The target is a DUF1488 domain-containing protein from Variovorax, or possibly one domain of it.

Target sequence: MTCEAIHCFDTATVRFAIYPDGFDGPRIIAEISEDALRDLFGARGGGNSLVDACKLHFSLIEARAVERYRTAPSRPVVLAITDFGVPSVQAVEALCA

Starting minibinder sequence: PSEEEREKLEDLLDYLDNGEDWMVYDYARNIYRAFGRRSGSAETREKYEKLYEIAERFYREGNKEPLREYIKEILRQ

A model of the two together, with the target as the first chain:
Amino acid sequence: MTCEAIHCFDTATVRFAIYPDGFDGPRIIAEISEDALRDLFGARGGGNSLVDACKLHFSLIEARAVERYRTAPSRPVVLAITDFGVPSVQAVEALCA
Amino acid sequence: PSEEEREKLEDLLDYLDNGEDWMVYDYARNIYRAFGRRSGSAETREKYEKLYEIAERFYREGNKEPLREYIKEILRQ
């Protein structure tokens, strides 16, 4: 599987599919902002870099999208920088240790 | 089509050949909204409106060939 996300240059997001209730349940299309991918997940440059960053960090991005979906199922899931919080210095140091 | 339009249409063709149906439909809509809906040229608006309509038909019916042929037609211009 080479591509499960697309860059939406009209809305400045990357769209991806999640399955909160498993493959037998509904497919939910969620988005993450370009800004989040650049600022938090290392994306640099254009649409391919944005999609690649989404794929590289998909486990975290998907988990947050599922959480947002379950909190407000009737609302679109659009992840922004504020949906991830700023990593604490303590958390960064633990990863580096 | 402009260089940017060509790049996006080539990406759409790649998604048609290698991606999932929702990716094709959403990307075609994205192209229509970016290059067609807001164009001052009636010809350009009609061209990308037709692209979006054919992509919707692909999404409903699963036949890739009408969409592939139309994308290639635009790219030959």

Every structure and outcome here is a computational prediction, not a laboratory measurement.

## Candidate 1

What happens when the binder's second helix takes the replacements Tyr27Thr, Arg33Asn and Ala34Gly? The candidate is predicted to bind worse. Tyr27 lay against target Ile6 and Phe9, Arg33 against target Asp10, and Ala34 against Phe9. The new complex cannot be modelled reliably, though smaller side chains plausibly leave hydrophobic surface uncovered. A candidate that falls behind is dropped whole, so the start remains the best design so far.

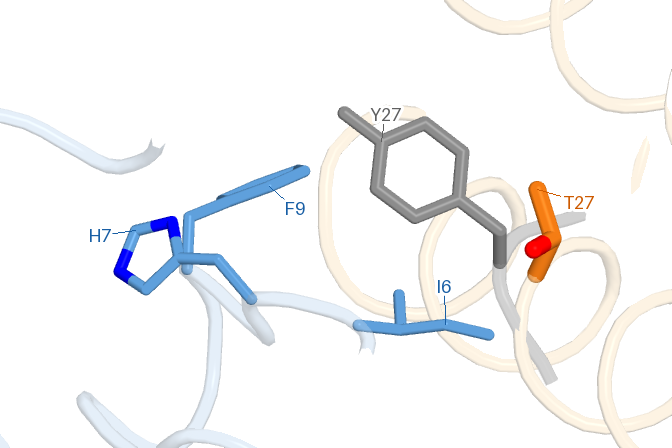
Tyr27Thr beside target Ile6, His7 and Phe9, with the old side chain gray, the new one orange and target residues blue. Here and below, any dashes link polar atoms that lie close in one sampled model; the discussion ignores those that don't recur across predictions.

## Candidate 2

How do Lys8Trp in the first helix and Asp26Glu in the second fare? Predicted affinity decreases. Lys8 rested on target Phe9, and Asp26 formed a salt bridge with target Arg15. Both replacements are larger and may fit poorly, but no dependable pose emerges to show this.

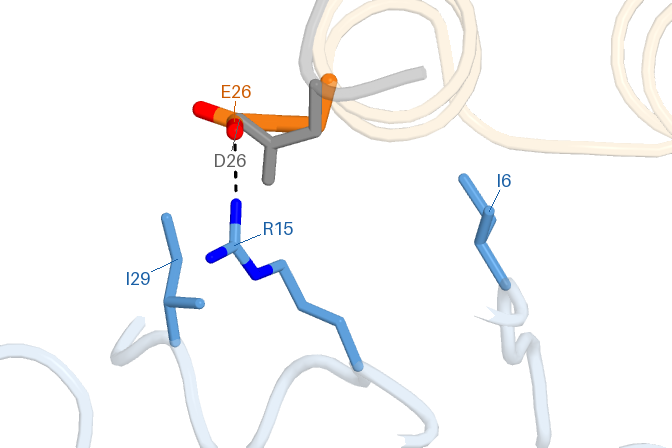
Asp26Glu near target Ile6, Arg15 and Ile29.

## Candidate 3

What about Glu20Lys, in the loop between those helices, with Arg33Asn? The pair is predicted to be beneficial. Glu20 held a negative charge near the target's negative Glu4, whereas Lys20 settles against it. Asn33 keeps the contact with target Asp10. Binder Trp22 also gains a hydrogen bond to target Glu4, and Asp26 now touches target Ile6. Relief of charge repulsion is a likely contributor, and both replacements carry forward.

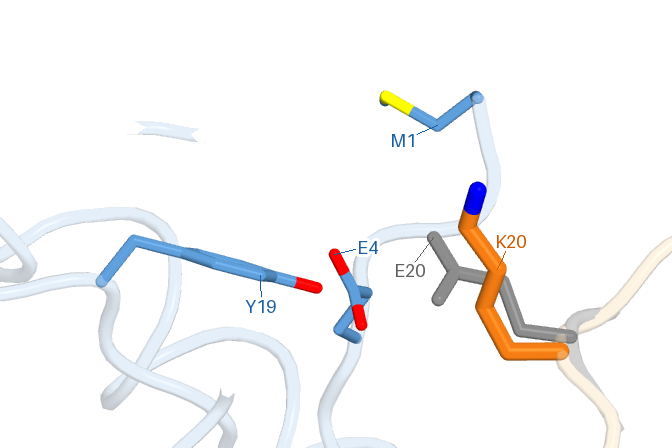
Glu20Lys near target Met1, Glu4 and Tyr19.

## Candidate 4

Do Asp26Gln and Arg29Ser, both in the second helix, help? This candidate is predicted to bind worse than the best design so far. Gln26 offers target Arg15 a hydrogen bond in place of a salt bridge. Ser29 removes a positive charge near that arginine but makes no lasting contact. Losing the charge pair may cost more than easing the repulsion returns.

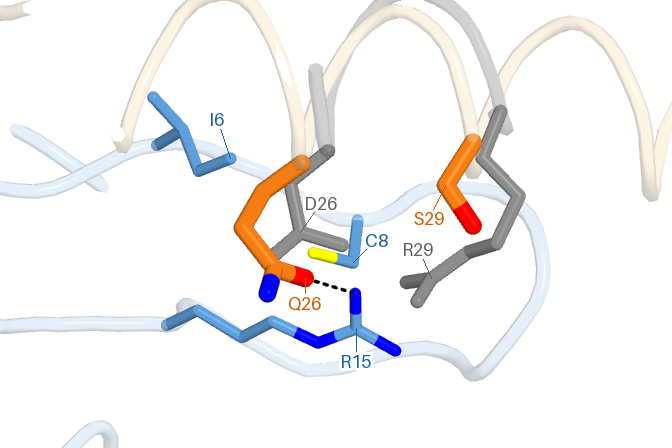
Asp26Gln and Arg29Ser near target Ile6, Cys8 and Arg15.

## Candidate 5

What follows from Lys8Pro and Asn18Gln in the first helix, plus Asp26Leu? Predicted affinity decreases sharply. Lys8 touched target Phe9, Asp26 paired with target Arg15, and Asn18 had no regular partner. The new pose is uncertain, but proline tends to disrupt helices and leucine cannot form a salt bridge.

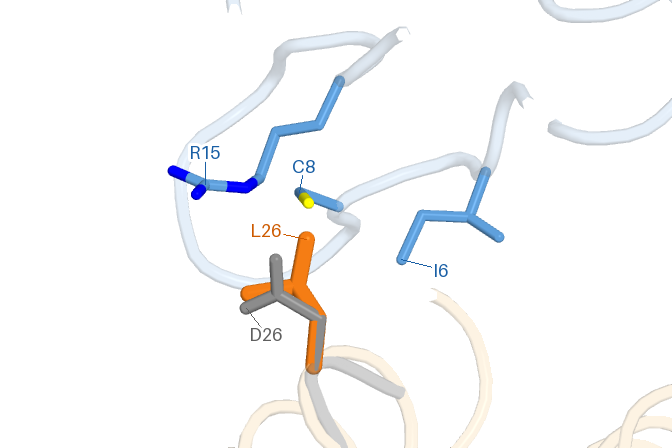
Asp26Leu, overlaid on the earlier design's pose, near target Ile6, Cys8 and Arg15.

## Candidate 6

How does the binder respond to Lys8Ile, Tyr15Gln and Arg29Leu? It is predicted to bind far worse. Lys8 met target Phe9, first-helix Tyr15 covered target Ile6, and Arg29 sat near the like-charged target Arg15. With no trustworthy pose, losing the aromatic cover on Ile6 is only one possible cause.

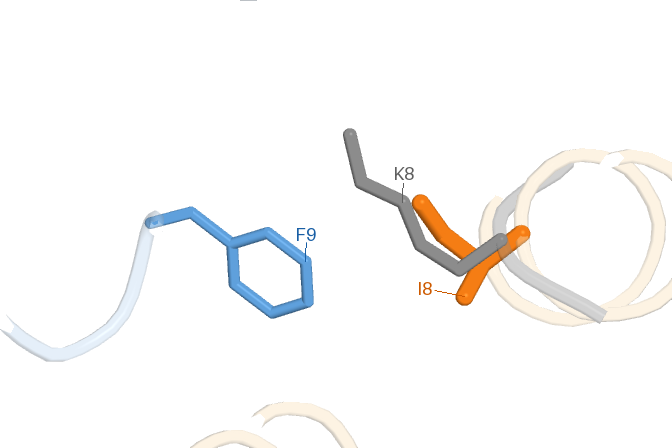
Lys8Ile, overlaid on the earlier design's pose, beside target Phe9.

## Candidate 7

What do Asp11Asn in the first helix and Asn30Ser in the second bring? Predicted affinity increases greatly, and both are kept. Neither residue at position 11 holds a steady contact. Asn30 touched target Cys8 and Phe9 and bonded to the backbone of Phe9 and Asp10. Ser30 lies against Phe9 and Asp10 and hydrogen-bonds to Asp10, as binder Asn33 now does too. Asp26 loses some packing. The smaller serine may suit this target loop, although the contacts do not readily explain so large a gain.

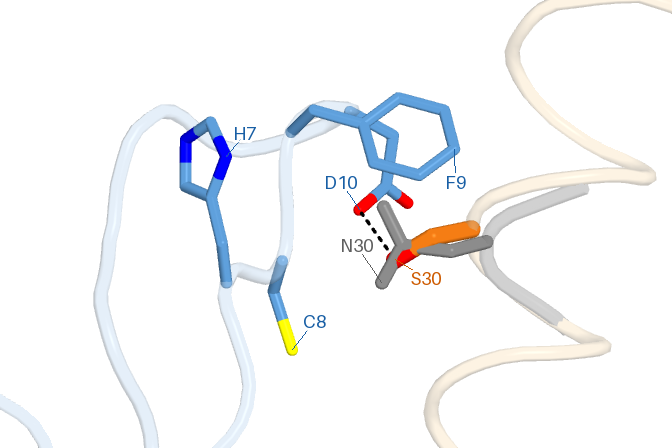
Asn30Ser near target His7, Cys8, Phe9 and Asp10.

## Candidate 8

What is the effect of Glu7Asp and Lys8Tyr in the first helix, with Ala34Gly? The candidate is predicted to bind better and becomes the best design so far. Like lysine, Tyr8 rests on target Phe9, but it adds hydrogen bonds to target His7 and the backbone of Gly47. Asp7 grazes target Asn48, where Glu7 had no partner, and Gly34 only brushes Phe9.

Binder Asn11 now bonds to Asn48. Ser30 trades its Asp10 bond for one to the His7 backbone, and both it and Tyr27 stop packing against Phe9. Tyrosine's combination of ring and hydroxyl plausibly helps, though it is not tested alone.

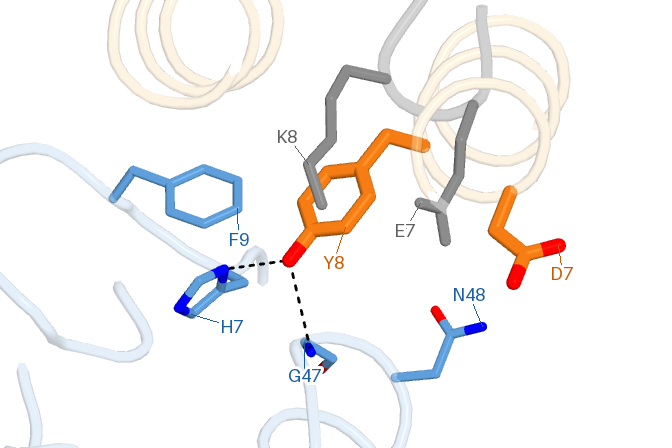
Lys8Tyr and Glu7Asp near target His7, Phe9, Gly47 and Asn48.

## Candidate 9

How do Tyr8Leu and Tyr27Phe compare with the two tyrosines? They are predicted to be strongly deleterious. Leu8 still touches target Phe9 and Phe27 still covers target Ile6. However, position 8 loses both hydrogen bonds, and Ser30 loses its bond to the target's His7 backbone. Hydrophobic contact alone seems insufficient here.

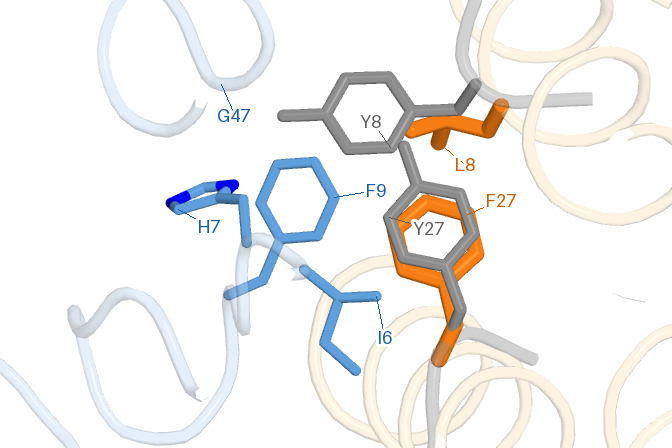
Tyr8Leu and Tyr27Phe near target Ile6, His7, Phe9 and Gly47.

## Candidate 10

What if the binder carries Asp7Gln and Tyr27Ile? Predicted affinity decreases steeply. Asp7 only skimmed target Asn48, while Tyr27 lay on target Ile6. No reliable pose results, but branched isoleucine may be a poor substitute for a long, flat ring.

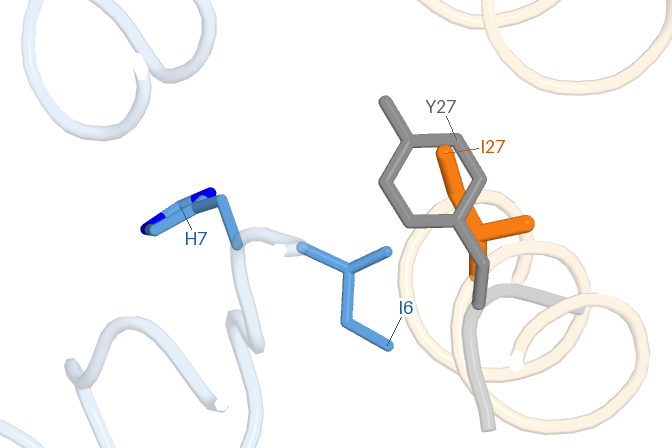
Tyr27Ile near target Ile6 and His7.

## Candidate 11

Where do Tyr27His and Arg29Gly lead? The result is predicted to bind much worse. His27 bonds to the target's His7 backbone instead of covering Ile6. Arg29, which by now forms a salt bridge with target Asp10, gives way to a glycine with no contact and little helix-forming tendency. Ser30 and Asn33 gain bonds to Asp10, but this apparently cannot offset the losses, which include Tyr8's bond to target Gly47 and Ser30's to His7.

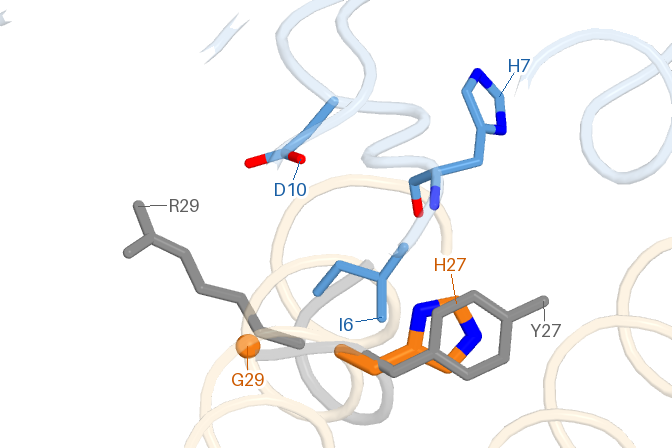
Tyr27His and Arg29Gly near target Ile6, His7 and Asp10.

## Candidate 12

What comes of Tyr8Gln with Asn11His? The pair is predicted to be highly deleterious. Tyr8 engaged target His7, Phe9 and Gly47, and Asn11 bonded to target Asn48. Both newcomers can form hydrogen bonds, but perhaps not with the same geometry; the pose is too uncertain to tell.

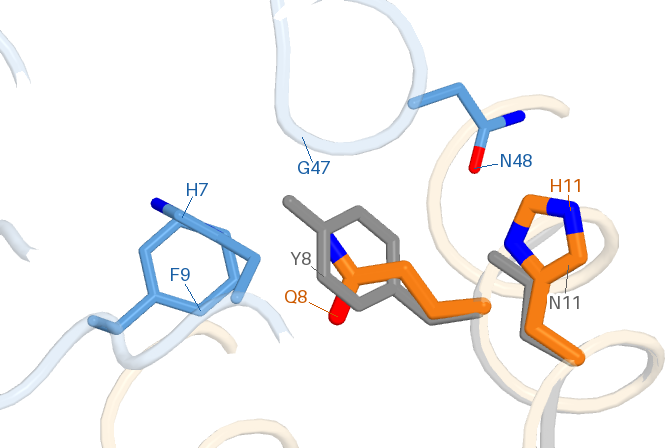
Tyr8Gln and Asn11His, overlaid on the earlier design's pose, near target His7, Phe9, Gly47 and Asn48.

## Candidate 13

How do the neighbouring replacements Asp26Glu and Tyr27Leu perform? Predicted affinity decreases markedly. Glu26 keeps the salt bridge to target Arg15, and Leu27 still meets target Ile6. Asp7 gains a bond to target Asn48, Lys20 switches from packing to a salt bridge with target Glu4, and Trp22 loses touch with Arg15. These shifts do not clearly account for the drop.

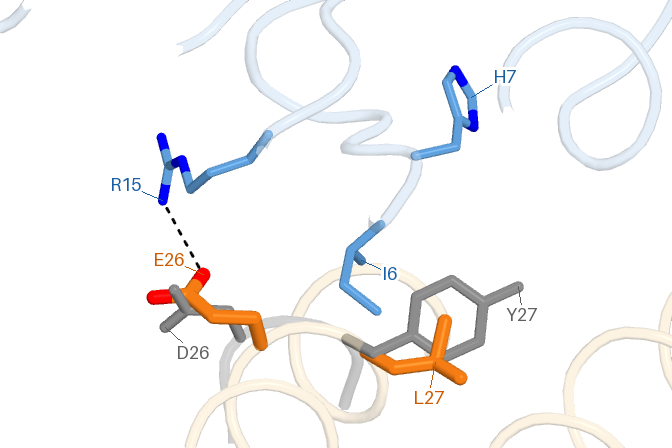
Asp26Glu and Tyr27Leu near target Ile6, His7 and Arg15.

## Candidate 14

What about Asp7Glu and Tyr8Lys, plus Tyr70Glu in the fourth helix? The candidate is predicted to bind worse. Position 7 still grazes target Asn48, and position 70 has no steady contact either way. Lys8 touches target Phe9 without tyrosine's hydrogen bonds. The Asn11, Arg29 and Ser30 links to target Asn48, Asp10 and His7, respectively, also go, while Ser30 and Asn33 bond to Asp10. This suggests that Tyr8 supports a wider network.

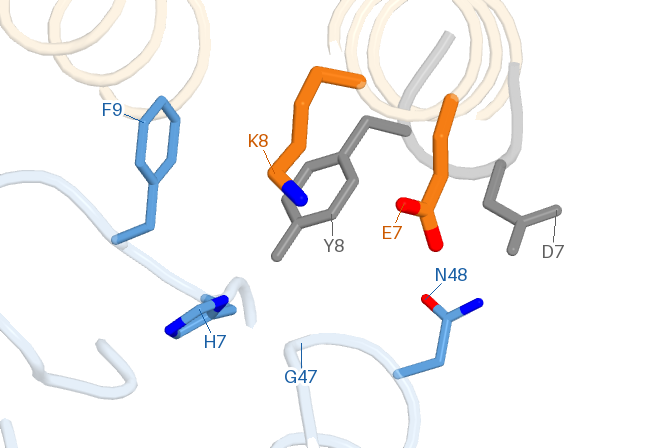
Tyr8Lys and Asp7Glu near target His7, Phe9, Gly47 and Asn48.

## Candidate 15

What happens with Lys20His, Tyr27Trp and Phe35Trp? Together they are predicted to be severely deleterious. The original residues lay against target Glu4, Ile6 and Phe9, respectively. Two bulky tryptophans may crowd the interface, but the complex cannot be placed well enough to check.

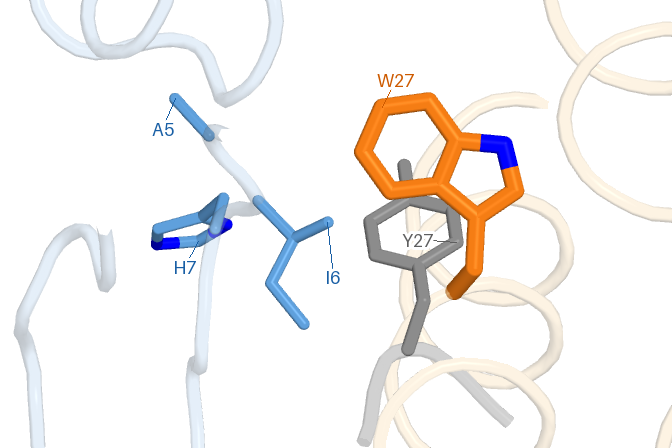
Tyr27Trp near target Ala5, Ile6 and His7.

## Candidate 16

How does Lys20Glu fare alongside Asp26Glu? Predicted affinity decreases substantially. Glu20 again puts a negative charge beside target Glu4, and Trp22 loses its hydrogen bond to that residue. Glu26 preserves the salt bridge with target Arg15. Renewed repulsion would mirror candidate 3, although Asp26Glu may share responsibility.

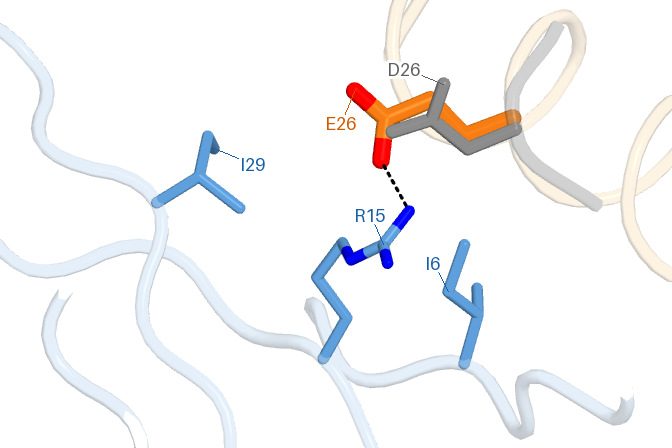
Asp26Glu near target Ile6, Arg15 and Ile29.

## Candidate 17

What do Trp22Gln and Arg29Leu do to the second helix's binding? The candidate is predicted to bind far worse and has no dependable pose. Trp22 bonded to target Glu4 and nestled among target Ile6, Arg15, Phe16, Ala17, Arg27 and Ile29. Glutamine probably cannot fill that space, and Leu29 cannot keep arginine's salt bridge with target Asp10.

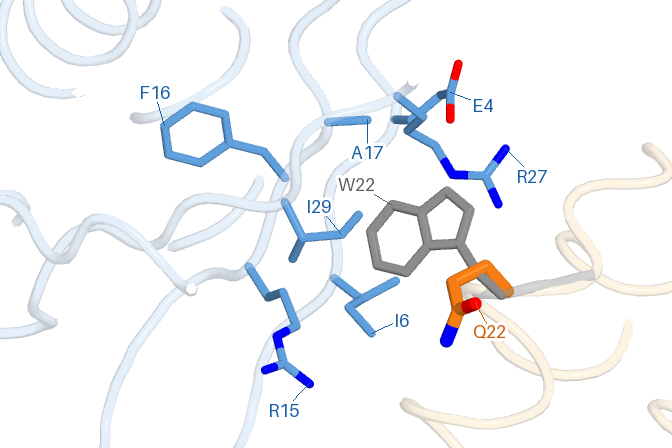
Trp22Gln, overlaid on the earlier design's pose, among target Glu4, Ile6, Arg15, Phe16, Ala17, Arg27 and Ile29.

## Candidate 18

How does the binder take Glu4Asp, Asn11Asp and Ser30Glu? Predicted affinity decreases heavily. The binder's own Glu4, in the first helix, just brushed target Phe9. Asn11 bonded to target Asn48, and Ser30 to the target backbone at His7 and Phe9. The new pose is unresolved, but glutamate may be too long for serine's spot and repelled by target Asp10.

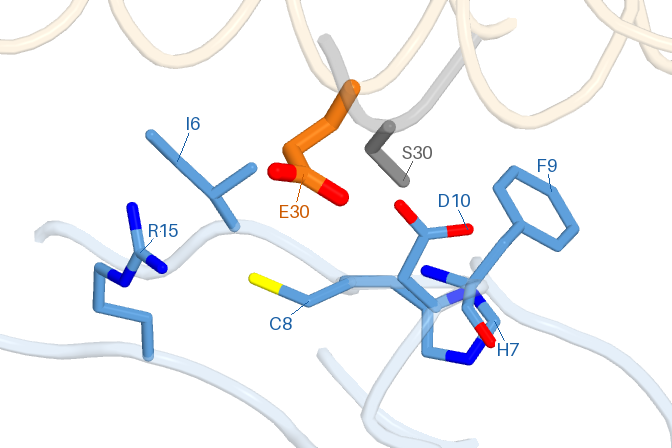
Ser30Glu near target Ile6, His7, Cys8, Phe9, Asp10 and Arg15.

## Candidate 19

What results from Tyr8Arg and Asp26Phe? This candidate is predicted to bind worse. Arg8 keeps only the contact with target Phe9, and Phe26 swaps a salt bridge for packing against target Arg15 and Ile29. As with Lys8, the links from Asn11 to target Asn48, Arg29 to Asp10 and Ser30 to His7 disappear. New bonds from Ser30 and Asn33 to Asp10 seem not to compensate.

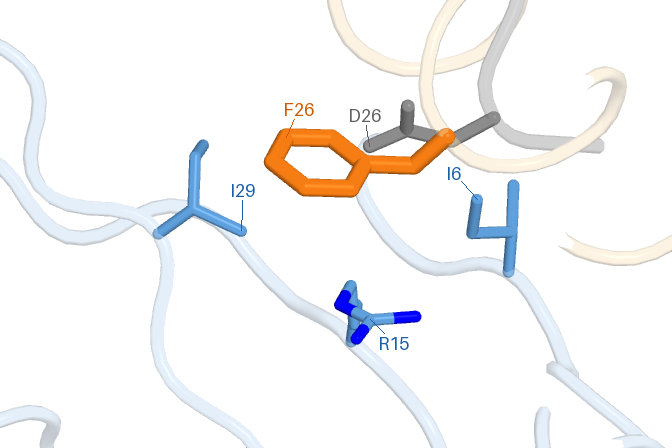
Asp26Phe near target Ile6, Arg15 and Ile29.

## What the predictions favor

The best design overall is candidate 8, carrying Glu7Asp, Lys8Tyr, Asp11Asn, Glu20Lys, Asn30Ser, Arg33Asn and Ala34Gly. Its interface is modelled with confidence, and it is predicted to bind far better than the start.

Final sequence: PSEEERDYLENLLDYLDNGKDWMVYDYARSIYNGFGRRSGSAETREKYEKLYEIAERFYREGNKEPLREYIKEILRQ

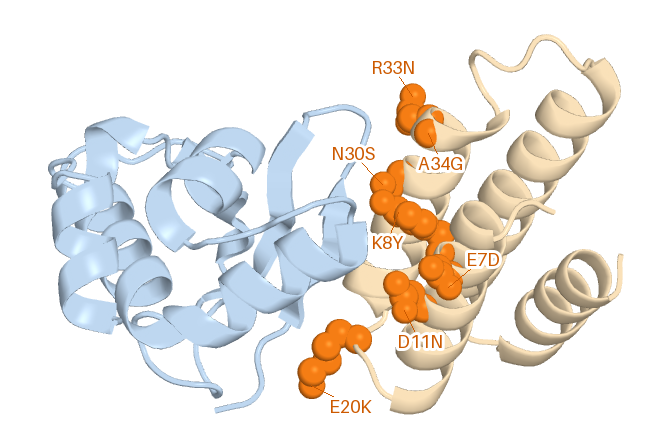
The final complex, with the target pale blue, the binder pale orange and side chains that differ from the start as orange spheres.

Replacements always come in groups, so preferences at single positions are inferences. The predictions favor a hydrophobic centre: binder Trp22 against the target's strands, with Tyr15, Met23 and Tyr27 around target Ile6. Every candidate that replaces Tyr27 falls behind, even with another aromatic residue. Target Phe9 is met by binder Phe35 and Tyr8, whose polar tip lets it also bond to target His7 and Gly47.

Around this centre, the predictions favor matched charges and compact polar side chains. Lys20 faces target Glu4, Asp26 pairs with target Arg15, and Arg29 pairs with target Asp10, which Asn33 also touches. Small Ser30 bonds to the target backbone, and Asn11 reaches target Asn48.

They disfavor acidic residues at binder positions 20 and 30, a longer or uncharged side chain at 26, proline in the first helix, and giving up Trp22 or the tyrosines at 8, 15 and 27.